User: The target is a WGR domain-containing protein from Thiotrichaceae.

Target sequence: MIKIWINKKTRRHYTAHFQEDLLGDLILVQSWGSLDSGVGRIQKRLMQNKREGFLAVEAISRTRKKHKYTLINKEAKSGQ

Starting antibody Fv, numbered sequentially along each chain: VH: EVQLVESGGGLVQPGGSLRLSCAASGFTLSNFDIHWVRQAPGKGLEWVAVVLPRFNVTNYADSVKGRFTISADTSKNTAYLQMNSLRAEDTAVYYCSRIGRSTPGAFLYWGQGTLVTVSS VL: DIQMTQSPSSLSASVGDRVTITCRASQDIDDDLAWYQQKPGKAPKLLIYSADSLQSGVPSRFSGSRSGTDFTLTISSLQPEDFATYYCQQSKDPYFATTFGQGTKVEIK

Modelled complex:
């Protein structure tokens, strides 16, 4: 699962997806920046469990909506 | 200088296929949503499709869904429109277009257009 | 799907006239509306973006305005080079879809 948000007016992007490492740990991968530059900043956060991961993405979604980002993604495989 | 150049138009029979190209120069293709807009002879403008190349996100007008596929090759700085199952009503000049950095949603840059004629 | 209803379909006017063209959106689109001019055999040219912002290099006789879901393009004093077809375009759709009005042909008397 990957989520992609864009603010069309400011030309900024934000993404969030999950990865699993070789130990089975759940990693939330976030990236953001200007569409006029490359990937931008990347942050990885270890999640204690799937529920923490879900709540983290919901919080991101609320913040992106508050800042007038639009979720534009179609579903993509997580970690790919 | 931002430029968009369409190519690949021509005469095709109904049910046939064509691939249009939109060669971009003066900007990095993956930084922008790239659109196709068409205009049938003597008719108005009709939006066809969009690609956001960085994210491989696409959208289509209902009139072309399932028949047309928009794509991009960022290594060639070029967008494409694959048109399958062509119909007479697809006859049009096809433009590719890009927004301005300060004109969100509005198409500041247009190519010259390429003519597609679908006729027996 | 957001529909744009543009009127009139055509009009004739004299040099110096004030010309008004309208578009109505089928739902609220905020200020996410643009106006284009197109001459025969040419690609469209952007005139107005964000409902009322004049694109660089466009003469100041062109202006845009909004009242709710009704949008207006005004040419304050028509010039011979303004003979063209004009289109509105909404860009409110969050998935980057867009729609154009059907166009208004302006003919010089």

Expert: All structures and binding effects here are inferred by computation rather than observed.

User: The first candidate carries light-chain P94H. Does it sacrifice binding strength?

Expert: No, predicted strength improves. In CDR-L3, the proline rests against target T70, whereas the histidine lies against target K8. Farther away, heavy-chain R54 gains hydrogen bonds to target H13 and the S34 backbone while losing one to G38, so the benefit may not be purely local. This candidate becomes the parent sequence.

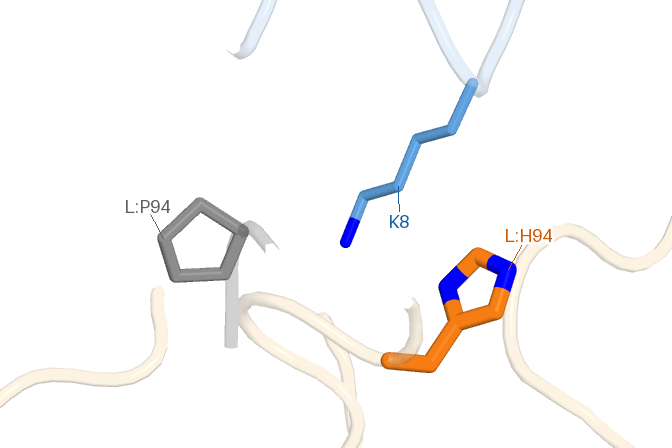
Light-chain P94H beside target K8, with the old binder laid onto the new pose, the old side chain gray, the new one orange and the target blue. Here and below, any dashes link polar atoms that lie close in one sampled model; some don't hold up in repeat predictions, and the text doesn't count them.

User: If heavy-chain R101F and light-chain Y95W were the only differences from the parent sequence, would binding remain the same?

Expert: No, it is predicted to fall sharply, and both edits are dropped. In the parent sequence, the CDR-H3 arginine forms a salt bridge with target D36, and the CDR-L3 tyrosine covers target I6 and I72. The candidate cannot be placed reliably, so lost charge pairing and crowding by tryptophan are only possible explanations.

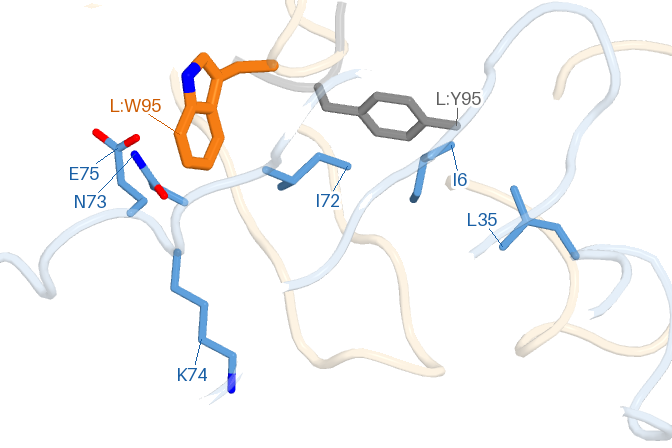
Light-chain Y95W with target I6, L35 and I72 through E75.

User: Do heavy-chain V57L and light-chain Y95V favour binding or disfavour it?

Expert: They disfavour it in the predictions, so the parent sequence stands. In CDR-H2, leucine keeps valine's contact with target I72 and also reaches I4 and N73. The light-chain valine, however, holds only target I72, giving up I6, and several contacts with target K8 and K9 disappear. Removing the broad ring may cost more than the leucine adds.

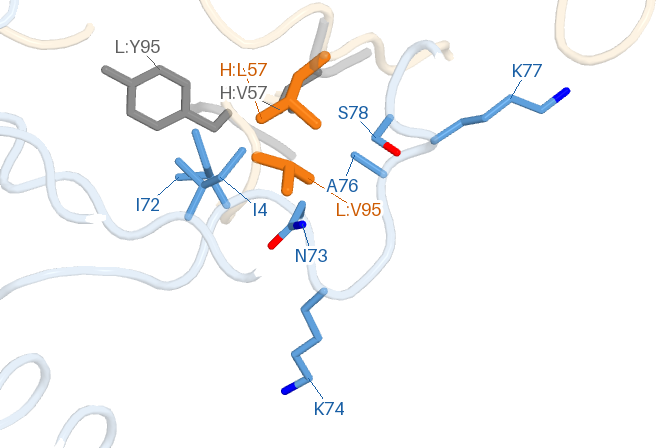
Heavy-chain V57L and light-chain Y95V with target residues including I4, I72, N73 and K74.

User: Give a verdict on heavy-chain I99E with P104S: tighter, looser or the same?

Expert: Looser, as modelled, and neither CDR-H3 edit is kept. Isoleucine only grazes target R11, while glutamate forms a salt bridge with it. Serine touches target K9 alone, where proline meets both K8 and K9. The bridge may not repay the lost packing, a floppier loop or the cost of stripping water from a charge.

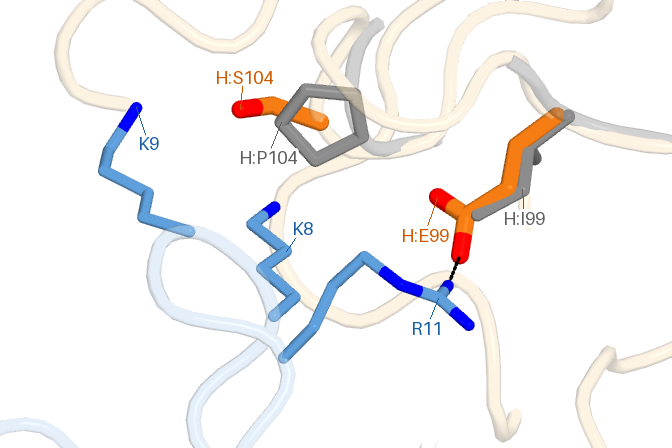
Heavy-chain I99E and P104S with target K8, K9 and R11.

User: Do heavy-chain L52I and R54F cost any binding strength?

Expert: Yes, computed strength drops, and the parent sequence stays. In CDR-H2, isoleucine settles against target I72, which leucine only brushes. Phenylalanine lies against target H13 and G38, but cannot reproduce arginine's hydrogen bonds to H13 and the backbone of S34, L35 and S37. That loss is the likelier cause, though the edits are not separated.

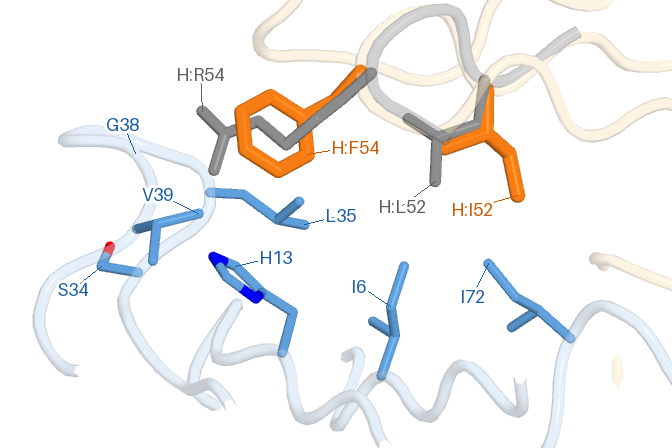
Heavy-chain L52I and R54F with target residues including H13, S34, L35, G38 and I72.

User: With only light-chain F96Y and A97G changed, would binding stay the same?

Expert: No, it is expected to increase. Tyrosine preserves phenylalanine's packing against target L71, I72 and K74, and adds hydrogen bonds to the target backbone from L71 through K74. A hydroxyl that can both donate and accept seems well suited to this loop. Neither alanine nor glycine at the next CDR-L3 position makes lasting contact, although glycine's flexibility could help seat the ring. Both edits enter the parent sequence.

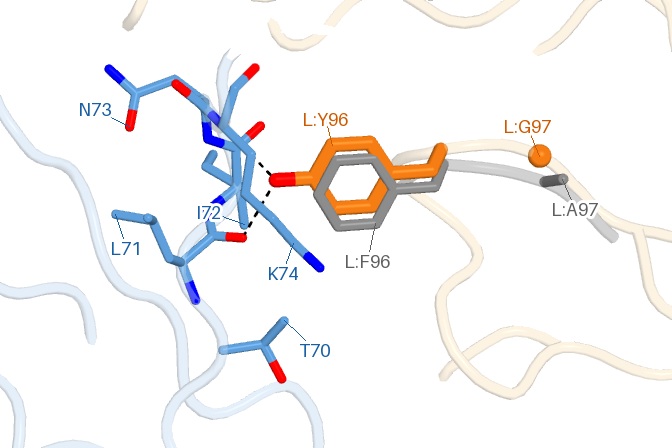
Light-chain F96Y and A97G with target T70 through K74.

User: Does light-chain D30S favour binding or disfavour it?

Expert: Neither, it seems from the predictions. This CDR-L1 position has no stable contact with the target as aspartate or serine, which probably explains why removing the charge matters so little. The parent sequence keeps aspartate.

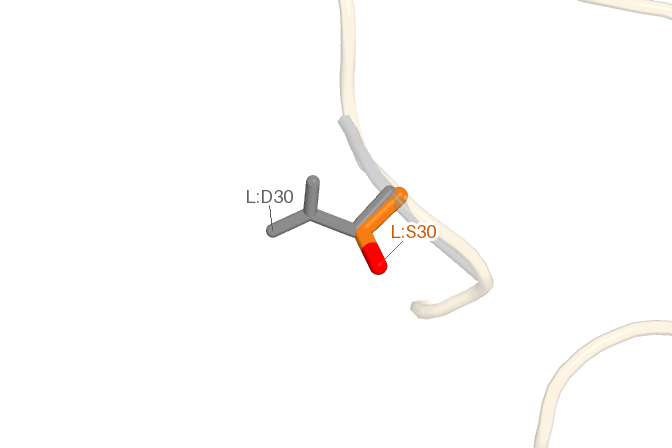
Light-chain D30S, with no target residue near enough to be drawn.

User: Tighter, looser or the same for heavy-chain R54A with light-chain Y96L?

Expert: Looser, by prediction, so neither is adopted. Alanine loses arginine's hold on the backbone of target S34, L35 and S37. Leucine retains only the packing against target I72, without tyrosine's hydrogen bonds. New bonds form from heavy-chain N59 to the target I72 backbone and from light-chain D93 to target T70, but apparently do not compensate.

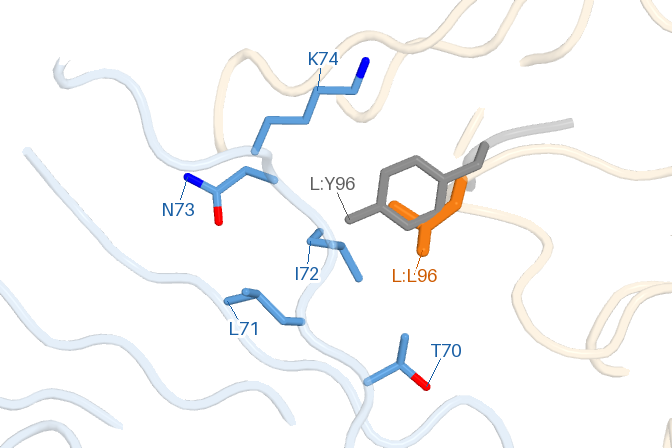
Light-chain Y96L with target T70 through K74.

User: Does heavy-chain F55I sacrifice binding strength?

Expert: Yes, predicted strength falls a long way, and phenylalanine stays. Its ring extends from CDR-H2 across target I4, H13 and T15, all on strands. The candidate has no trustworthy bound arrangement to inspect, but a smaller, branched side chain plausibly fails to cover a surface that suits a flat ring.

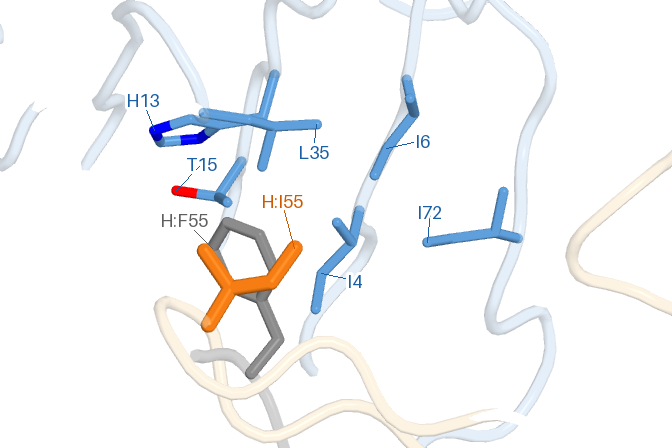
Heavy-chain F55I with target I4, I6, H13, T15, L35 and I72.

User: If heavy-chain N31P and light-chain H94P were the only differences, would binding be unchanged?

Expert: No, modelled binding increases, and both join the parent sequence. In CDR-H1, proline keeps the backbone hydrogen bond to target R11 while shedding asparagine's contacts with L35 and D36. The restored light-chain proline touches target K8, as histidine does, and heavy-chain R54 shifts its packing from target L35 to H13. These contacts do not readily explain the gain; proline may stiffen a loop in a useful shape.

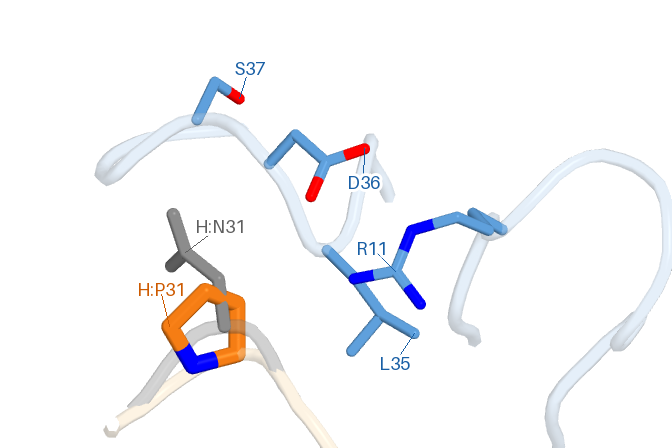
Heavy-chain N31P with target R11, L35, D36 and S37.

User: Is heavy-chain F55Y favourable or unfavourable for binding?

Expert: Unfavourable, as computed, so it is left out. Tyrosine still covers target I4, H13 and T15, and adds a hydrogen bond to H13. Meanwhile, heavy-chain R54 loses its contacts with target H13 and its bond to the S34 backbone. The hydroxyl appears to compete with that arginine, gaining one interaction at the expense of others.

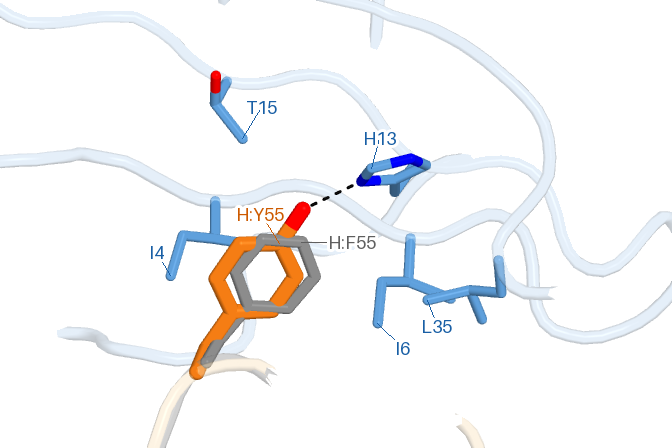
Heavy-chain F55Y with target I4, I6, H13, T15 and L35.

User: What is the verdict on light-chain D93N: tighter, looser or the same?

Expert: About the same in the predictions. The CDR-L3 aspartate only skims target K8 and T70, and asparagine skims T70 alone. The negative charge seems to contribute little despite the nearby lysine. The parent sequence is unchanged.

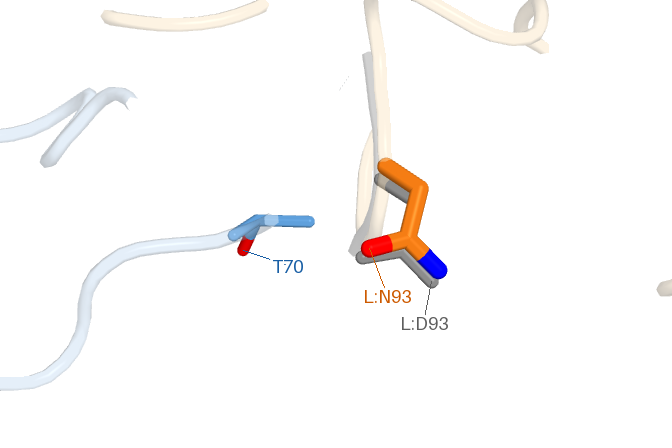
Light-chain D93N with target T70.

User: Do heavy-chain R54E and light-chain Y96F give up binding strength?

Expert: Yes, a large loss is predicted, and both are discarded. Glutamate makes no steady contact and cannot donate the hydrogen bonds that arginine offers target H13, S34, L35 and S37. Phenylalanine still meets target L71 and I72, but loses K74 and the backbone bonds. Disrupting both polar networks at once probably accounts for the size of the drop.

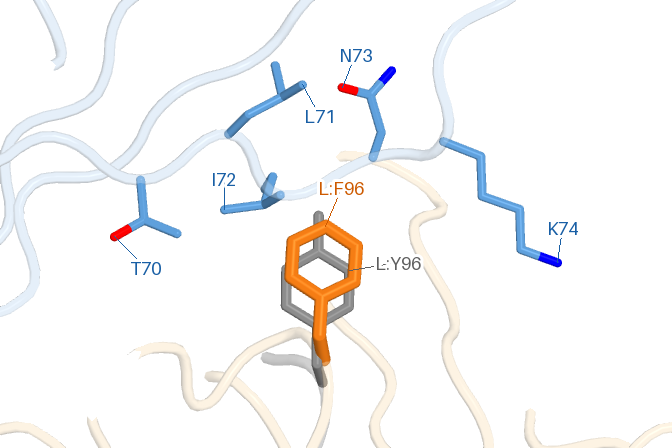
Light-chain Y96F with target T70 through K74.

User: Would binding remain the same with just heavy-chain R101P and P104A?

Expert: No, it is expected to decrease, so the parent sequence holds. Replacing arginine removes a positive charge near target R11, but also the salt bridge to D36, and the new proline scarcely reaches R11. Alanine keeps the contact with target K8 but loses K9. Any relief from repulsion seems outweighed, and moving a proline may also reshape CDR-H3.

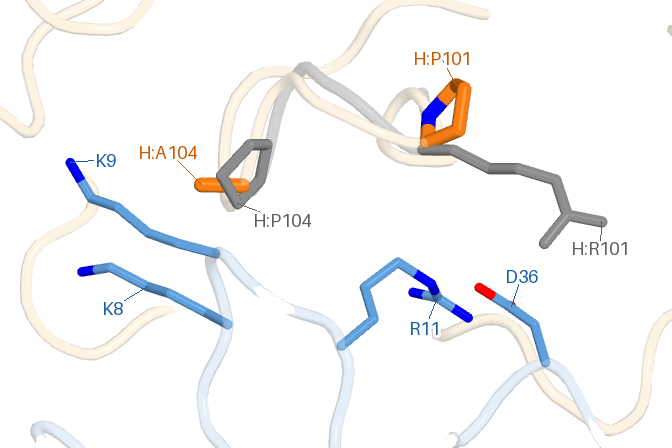
Heavy-chain R101P and P104A with target K8, K9, R11 and D36.

User: Do heavy-chain V57Q and light-chain K92R favour binding or disfavour it?

Expert: They strongly disfavour predicted binding, and neither is retained. In the parent sequence, valine nestles against target I72 and N73, while the CDR-L3 lysine bonds to target K8 through its own backbone. No dependable complex emerges for the candidate. Polar glutamine may suit the isoleucine surface poorly, but the bulkier arginine could also be responsible.

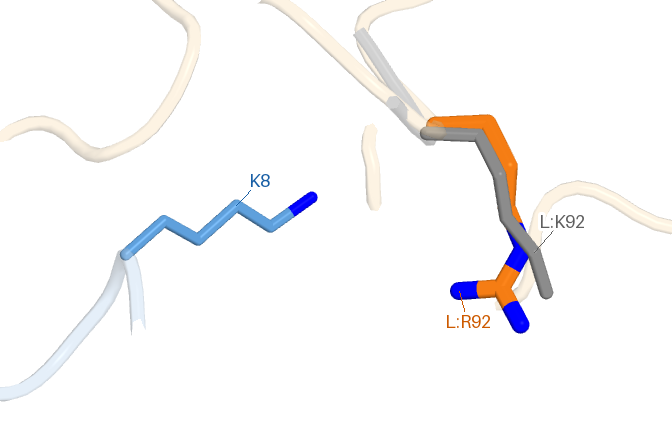
Light-chain K92R near target K8, with the candidate laid onto the earlier design's pose.

User: Give a verdict on heavy-chain F55H with V57I: tighter, looser or the same?

Expert: Much looser, as modelled, so both are set aside. Histidine touches target I4 and H13 and hydrogen-bonds to the latter, but loses T15. Isoleucine keeps target I72 and trades N73 for I4. As with heavy-chain F55Y, the neighbouring R54 loses its grip on target H13, suggesting competition again, although the isoleucine's share is unknown.

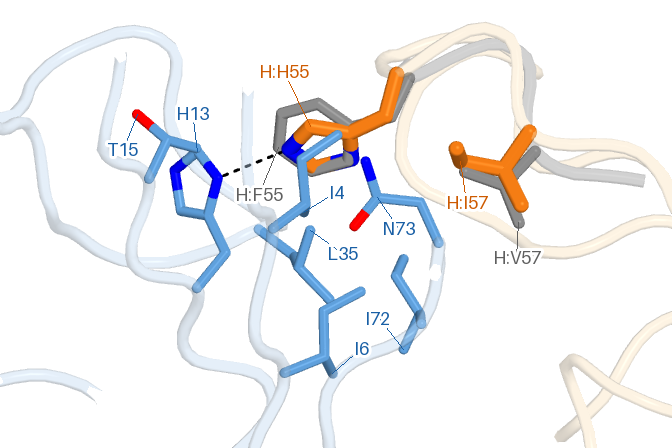
Heavy-chain F55H and V57I with target residues including I4, H13, T15, I72 and N73.

User: Do heavy-chain R54S and R101E sacrifice binding strength?

Expert: Yes, computed strength declines, and neither is carried forward. Serine appears too short to replace arginine's bonds to target H13, S34, L35 and S37. Glutamate forfeits the salt bridge with target D36 and only grazes R11, despite their opposite charges. Heavy-chain F55 also moves off target T15 toward I6, L35 and I72.

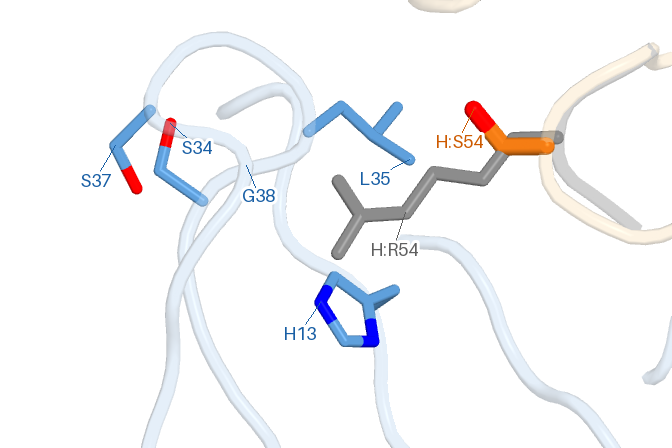
Heavy-chain R54S with target H13, S34, L35, S37 and G38.

User: Which design comes out best overall?

Expert: The one with heavy-chain N31P and light-chain F96Y and A97G, with light-chain position 94 back at its original proline. It is predicted to bind far better than the starting design, and its interface is modelled with confidence.

Final sequence: VH: EVQLVESGGGLVQPGGSLRLSCAASGFTLSPFDIHWVRQAPGKGLEWVAVVLPRFNVTNYADSVKGRFTISADTSKNTAYLQMNSLRAEDTAVYYCSRIGRSTPGAFLYWGQGTLVTVSS VL: DIQMTQSPSSLSASVGDRVTITCRASQDIDDDLAWYQQKPGKAPKLLIYSADSLQSGVPSRFSGSRSGTDFTLTISSLQPEDFATYYCQQSKDPYYGTTFGQGTKVEIK

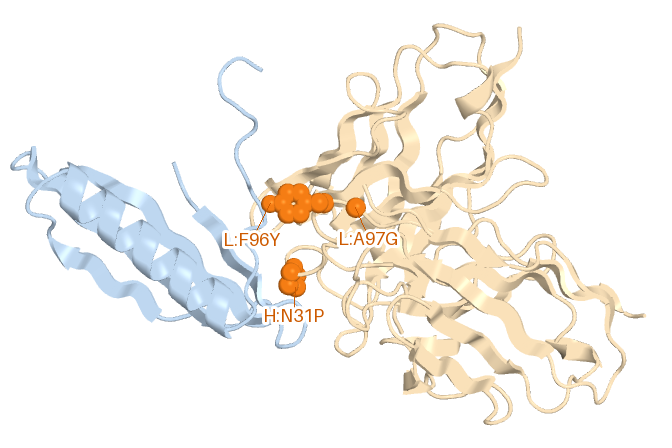
The whole final complex, with the target pale blue, the binder pale orange and side chains that differ from the start as orange spheres.

User: What does this target want from a binder?

Expert: The predictions favour hydrogen bonding to the backbone of two target loops. Heavy-chain R54 supplies a long donor side chain for target S34, L35 and S37, as well as H13. Light-chain Y96, introduced alongside G97, supplies a ring and hydroxyl for target L71 through K74.

For packing, they favour a nonpolar aromatic ring at heavy-chain F55 over target I4, H13 and T15, compact heavy-chain V57 against target I72, and aromatic light-chain Y95 over target I6 and I72. Heavy-chain P31 and F32 meet target R11, and heavy-chain R101 pairs with target D36. Target K8 is held by light-chain D32, the CDR-L3 backbone and heavy-chain P104. Light-chain D30 and D93 each tolerate the neutral replacement tried.

The clearest thing to avoid is replacing heavy-chain F55 with a branched side chain or a ring that competes for target H13. The predictions also discourage replacing heavy-chain R54, V57, R101 or P104, or light-chain Y95 or Y96, although that evidence comes from paired edits.